# A series of minibinder variants against Kelch-like protein 35

The target was the BACK domain of human Kelch-like protein 35.

Target sequence: LEGRLRAANSLALRRVAAAFSLAPLAERCGRVLRQAFAEVARHADFLELAPDEVVALLADPALGVAREEAVFEAAMRWVRHDAPARRGQLRRLLEHVRLPLLA

Starting binder: SPEIEALFKLAQKKLAAYLKSNSLKDLSIFVDAIQEFARKTAEAGLKKYAKKVHALKKEVIIHLLTYYGDDESFLQEELGEEEAQNAKEDAAS

This is the structural model for those sequences.
Amino acid sequence: LEGRLRAANSLALRRVAAAFSLAPLAERCGRVLRQAFAEVARHADFLELAPDEVVALLADPALGVAREEAVFEAAMRWVRHDAPARRGQLRRLLEHVRLPLLA
Amino acid sequence: SPEIEALFKLAQKKLAAYLKSNSLKDLSIFVDAIQEFARKTAEAGLKKYAKKVHALKKEVIIHLLTYYGDDESFLQEELGEEEAQNAKEDAAS
């Protein structure tokens, strides 16, 4: 549960840590993001990410998701949040999702 | 210089906006502002601003750790459920 609180602030704190060159903090936030990705992807901060930032998260081979559907669901939630602006990003996002395995 | 002082005031204003909104967009605007200020002061060799930069950077980090920490008391009630789940796992062995 403590990790869930830290998961909630991990995107914002990672951005700050990276910008301020606080590498140990940025690395810790990155590990939390990867370990709790499904929870992170449901937070409002995830929906505010730029396309390149979302692609970078989805491309991370170390994402700790129980099932690949969580990655697909996160990508779709992000796109739906601002579909007019984000629809064109679907190909880039889905390149990192194993769609045949979802069936 | 007036330019450098204006950059610092801009960073303070953007931090205040983020502290009220808690939006990632406002955080990014603050980060851009404080980084520009830090870059300009470093280029000018103005060491007197380093403490001010560190103070603003520390303030935002403290906010992130403590703002979301207030939710820990709410999640403490859920920790009682976690303890019950752990007991179930022990009993299942």

Every structure and outcome here was computed, and none was measured.

## Tyr68 to Gln

With Tyr68 changed to Gln, the binder was predicted to bind better. The tyrosine, on helix 3, had rested against target Asn9, whereas the glutamine only grazed target Arg6. The pose also shifted, which may have mattered more than that faint contact. This variant became the parent sequence, the basis for further changes.

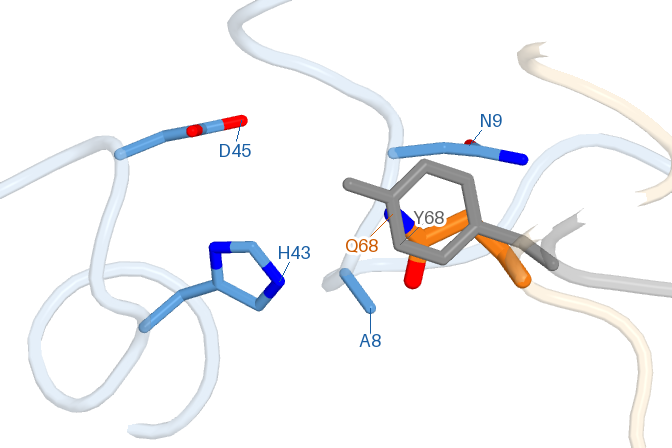
Binder Tyr68 to Gln, with the old side chain gray, the new one orange, and target Ala8, Asn9, His43 and Asp45 blue. These views use one predicted model apiece and draw its polar contacts as dashes; the text counts only contacts that most of the models share.

## Leu27 to Met, Ser28 to Gln, Val31 to Met and Val60 to Met

When these changes were introduced, predicted binding declined sharply, and the parent sequence stayed. Binder Leu27 had covered target Ala12 and Val16, Ser28 had hydrogen-bonded to target Arg15, and both valines had met target Phe20. Longer side chains may have crowded this face, but the variant could not be placed reliably.

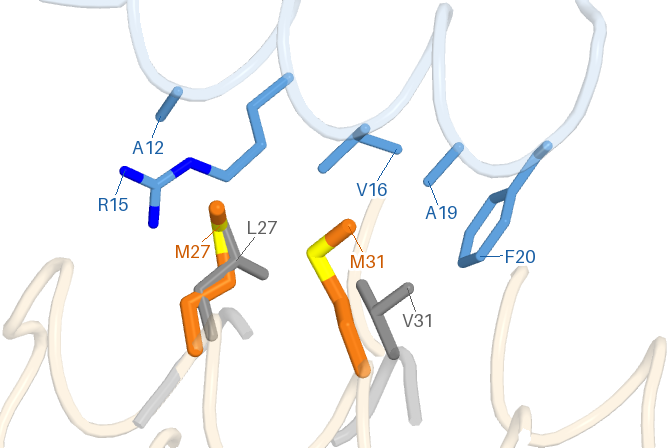
Binder Leu27 to Met and Val31 to Met, with target Ala12, Arg15, Val16, Ala19 and Phe20.

## Leu24 to Tyr, Val31 to Phe and Lys57 to Leu

This combination severely compromised predicted affinity and was dropped. On helix 2, Tyr24 added hydrogen bonds to target Arg15 and Glu53, and Phe31 spread over target Arg15, Val16 and Phe20. Binder Leu57 met target Phe20, as the lysine had. The pose shifted, separating binder Leu27 from target Val16 and binder Val60 from target Phe20, perhaps to accommodate the added bulk.

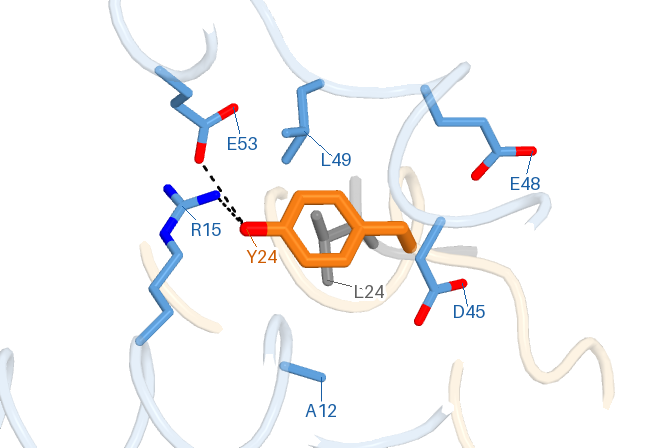
Binder Leu24 to Tyr, with target Arg15, Asp45, Glu48 and Glu53.

## Leu24 to Tyr

Alone, Leu24 to Tyr looked like an improvement in the predictions and was carried forward. The tyrosine kept the leucine's contacts with target Ala12, Asp45 and Glu48, reached target Leu11 and Leu49, and hydrogen-bonded to target Glu53. A ring with a polar tip plausibly suited this partly greasy, partly acidic patch. The previous loss therefore probably involved binder Phe31, Leu57 or both.

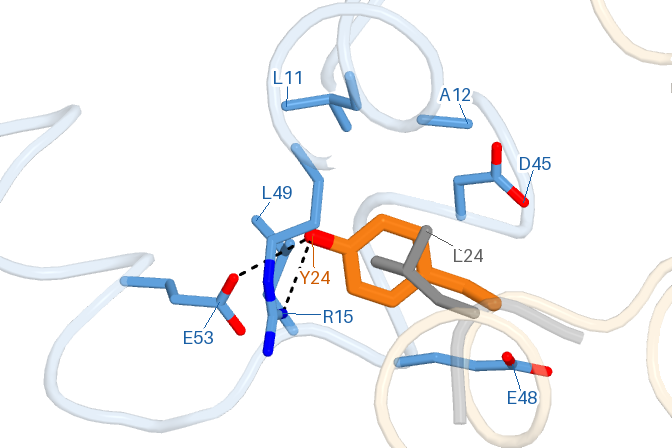
Binder Leu24 to Tyr, with target Leu11, Ala12, Glu48, Leu49 and Glu53.

## Gln68 to Tyr

Modelled binding by the Gln68 to Tyr variant resembled that of the parent sequence, which was retained. The glutamine had no stable partner, while the tyrosine lay against target Ala8 and Asn9 and hydrogen-bonded to target Asp45. Binder Ser28 lost its bond to target Arg15, possibly offsetting the gain.

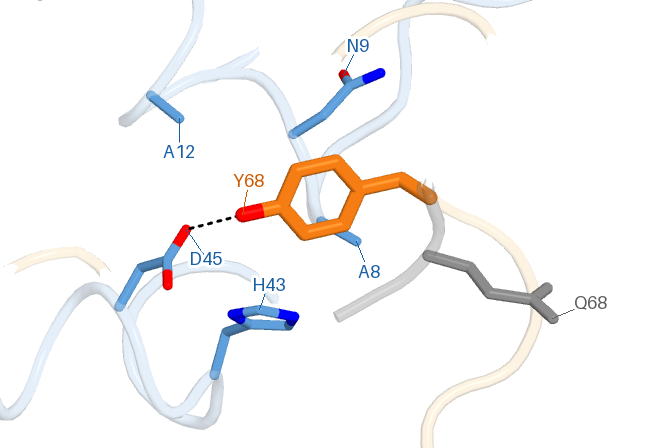
Binder Gln68 to Tyr, with target Ala8, Asn9 and Asp45.

## Val31 to Ala, Val60 to Thr and Gln68 to Tyr

With these changes in place, the binder was predicted to bind slightly better, and all three were kept. Binder Ala31 held on to target Arg15 but gave up target Ala19, and Thr60 met target Val16 as the valine had. Binder Tyr68 again bonded to target Asp45 and now also reached target Ala12. Since the tyrosine alone had been neutral, the gain seemed to need at least one of its companions.

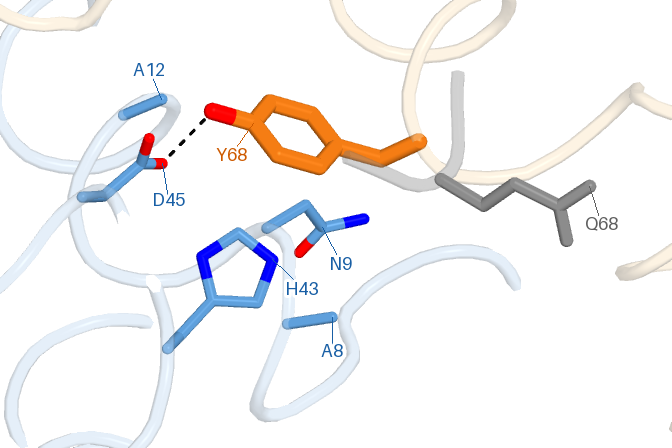
Binder Gln68 to Tyr, with target Ala8, Asn9, Ala12 and Asp45.

## Ile61 to Val

When Ile61 was shortened to Val, computed binding declined, so isoleucine stayed. From helix 3 it had pressed against target Val16, while valine only brushed target Val16, Leu22 and Leu25. Losing one carbon probably loosened the hydrophobic fit.

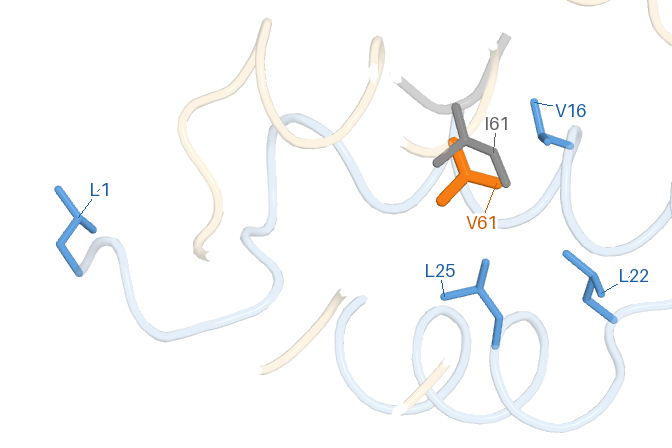
Binder Ile61 to Val, with target Val16, Leu22 and Leu25.

## Ala31 to Tyr, Val53 to Leu and Phe74 to Gln

These changes left predicted affinity about the same and were not kept. Binder Tyr31 extended beyond target Arg15 to target Ala18 and Ala19, but Leu53 largely lost the valine's contact with target Phe20. Position 74 made little contact either way. Gains and losses may have cancelled.

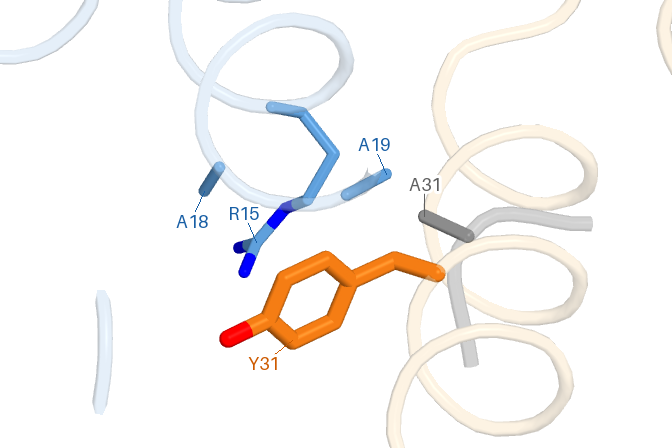
Binder Ala31 to Tyr, with target Arg15, Ala18 and Ala19.

## Leu64 to Ser

Leu64 to Ser looked like a wash in the predictions, and leucine stayed. From helix 3 it had covered target Ala12, Leu13 and Val16, of which serine retained only Leu13. Other packing appeared, including binder Leu65 on target Leu13, but the contacts did not clearly explain the tolerance.

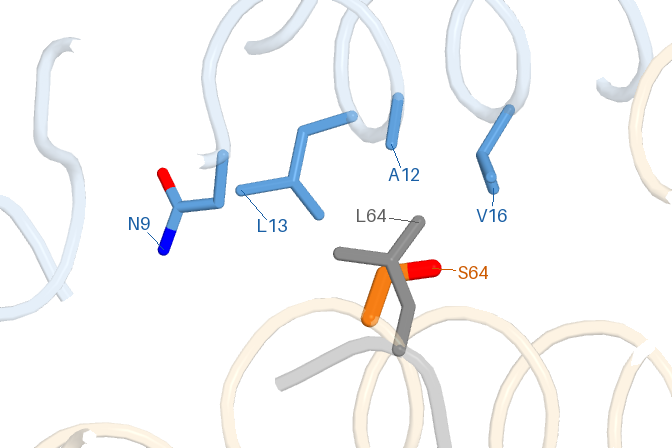
Binder Leu64 to Ser, with target Asn9, Ala12, Leu13 and Val16.

## Leu19 to Met, Phe30 to Tyr and Tyr68 to Asn

Predicted binding by this variant slightly trailed that of the parent sequence, and it was set aside. Binder Asn68 lost most of the ring's packing and its bond to target Asp45, while Tyr30 scarcely reached target Phe20, where the phenylalanine had rested. Either loss could have contributed. Binder position 19 made no stable contact before or after.

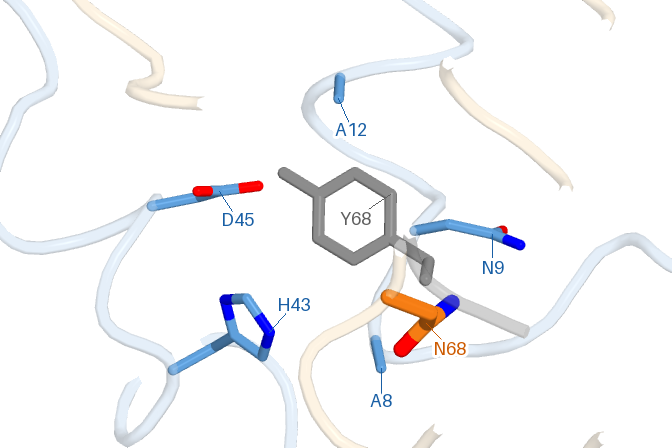
Binder Tyr68 to Asn, with target Ala8, Asn9, Ala12 and Asp45.

## Leu19 to Lys, Leu46 to Asp, Asp70 to Phe and Glu78 to Val

With this set in place, the binder was predicted to bind better and became the parent sequence. Its loop residue Asp70 had only skimmed target Arg4, whereas Phe70 settled against target Arg4, Leu5, Asn9 and Leu13. On helix 4, Val78 met target Leu25, where the glutamate had had no stable partner. Binder positions 19 and 46 remained unengaged. Replacing carboxylates with nonpolar groups beside target leucines was the likeliest explanation, although no change was tested alone.

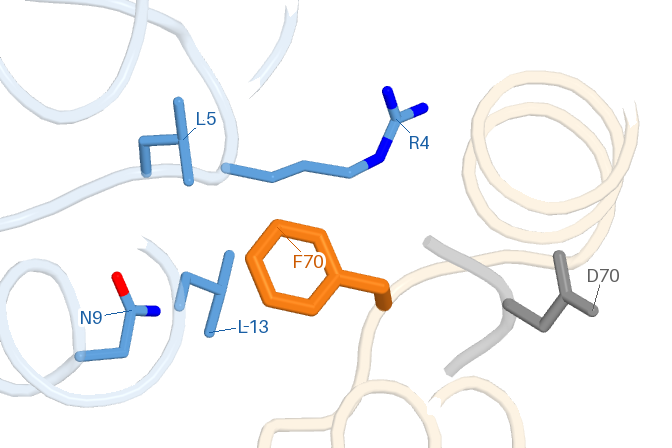
Binder Asp70 to Phe, with the old binder laid onto the new pose beside target Arg4, Leu5, Asn9 and Leu13.

## Ile61 to Leu, Asp71 to Ser, Glu81 to Met and Glu82 to Leu

When these changes were introduced, modelled binding held steady, and none was kept. Binder Leu61 retained target Phe20 and added target Val16, perhaps balancing losses elsewhere. Binder Ser71 gave up a salt bridge to target Arg4, and Met81 a hydrogen bond to the backbone of target Leu25. Position 82 remained marginal.

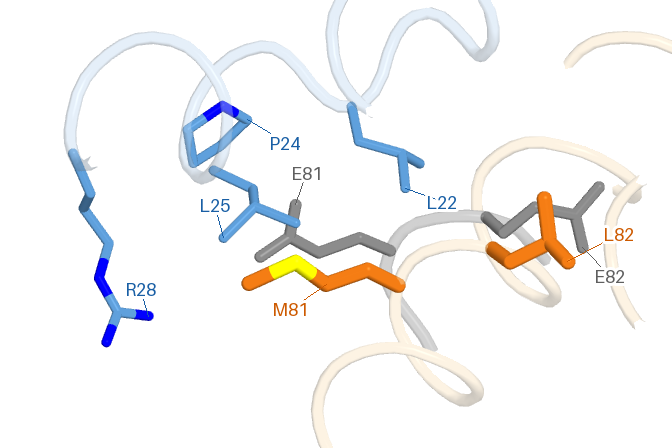
Binder Glu81 to Met and Glu82 to Leu, with target Leu22, Pro24, Leu25 and Arg28.

## Ser23 to Arg, Leu27 to Val and Gln85 to Asn

This combination compromised predicted affinity and was dropped. Binder Arg23 gained a salt bridge to target Glu48, and Asn85 added hydrogen bonds to the backbone of target Phe20 and Ser21. Binder Val27, however, hardly reached target Ala12 and Val16, which the leucine had covered. The new polar contacts apparently did not repay the lost packing.

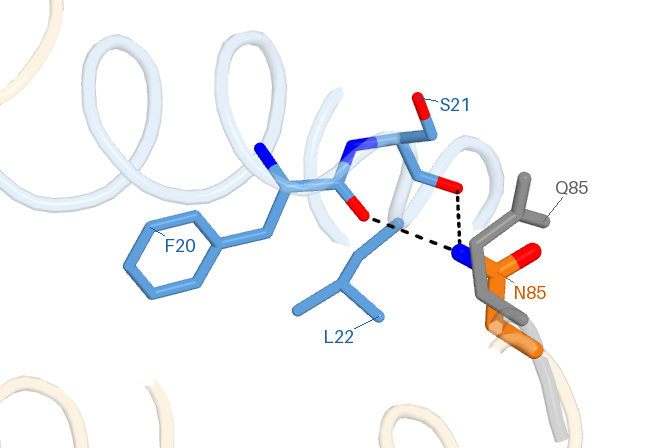
Binder Gln85 to Asn, with target Phe20, Ser21 and Leu22.

## Ala31 to Val, Ile61 to Leu and Glu81 to Met

This variant looked about even in the predictions, so the parent sequence stood. Binder Val31 still met target Arg15, Leu61 kept target Phe20 while adding target Leu22, and Met81 stayed on target Pro24 without the glutamate's hydrogen bond. The largely preserved packing probably explained the result.

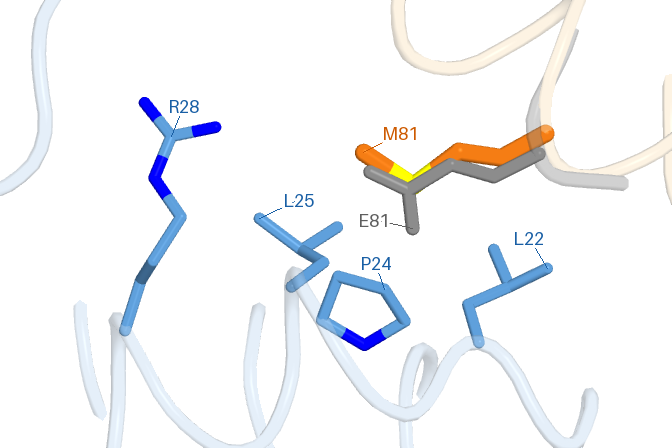
Binder Glu81 to Met, with target Leu22, Pro24, Leu25 and Arg28.

## Tyr24 to His, Leu27 to Phe and Glu81 to Val

Computed binding by this variant fell far behind that of the parent sequence, and it was discarded. Of the tyrosine's broad contacts, binder His24 kept only target Ala12. Binder Phe27 traded target Ala12 for Phe20, and Val81 kept target Pro24 but lost the hydrogen bond. The pose shifted, and the salt bridge from binder Asp32 to target Arg15 broke. Disrupted anchoring of helix 2 seemed the likeliest cause.

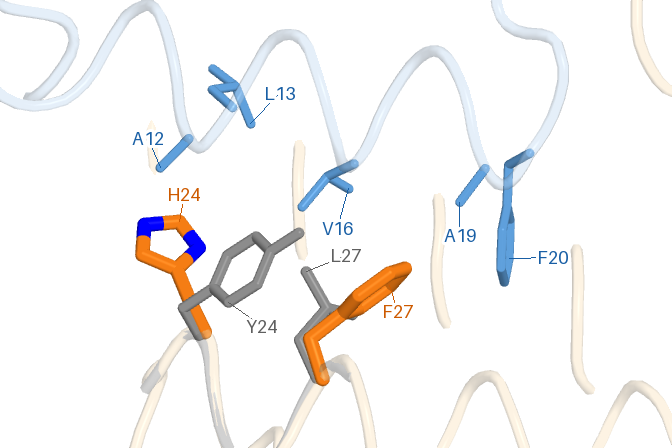
Binder Tyr24 to His and Leu27 to Phe, with the old binder laid onto the new pose beside target Ala12, Val16 and Phe20.

## Glu81 to Met

With only Glu81 changed to Met, the binder was predicted to bind about the same, and glutamate stayed. The methionine, on helix 4, kept target Pro24 and exchanged the bond to the backbone of target Leu25 for packing against target Leu22. That bond thus appeared replaceable.

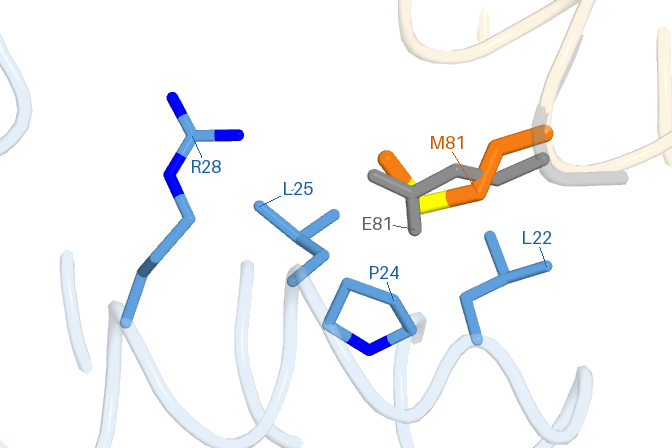
Binder Glu81 to Met, with target Leu22, Pro24, Leu25 and Arg28.

## The final design and what the target wants

The best design was predicted to bind far better than the start. It carried Leu19 to Lys, Leu24 to Tyr, Val31 to Ala, Leu46 to Asp, Val60 to Thr, Asp70 to Phe and Glu78 to Val, with position 68 back at tyrosine.

Final binder: SPEIEALFKLAQKKLAAYKKSNSYKDLSIFADAIQEFARKTAEAGDKKYAKKVHALKKETIIHLLTYYGFDESFLQEVLGEEEAQNAKEDAAS

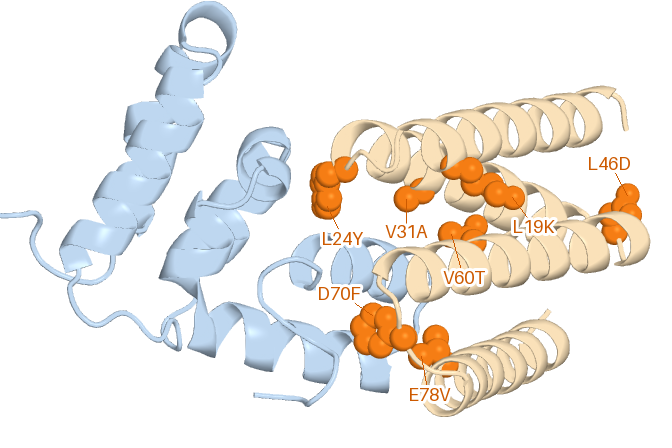
The final complex, with the target pale blue, the binder pale orange and side chains that differ from the start as orange spheres.

On binder helix 2, the predictions favored tyrosine at 24, packed against target Leu11 and Leu49 and bonded to target Glu53, and leucine at 27 over target Ala12 and Val16. Binder Ser28 and Asp32 supplied polar partners for target Arg15. On helix 3, isoleucine or leucine suited position 61, near target Val16 and Phe20. Further along, the favored set included phenylalanine at 70 and valine at 78, both against target leucines. Binder positions 64, 68 and 81 were more forgiving.

The predictions argued against valine at binder position 61. From combined changes only, they also disfavored histidine at 24, replacing Leu27, and adding bulk at several sites facing target Val16 and Phe20 at once.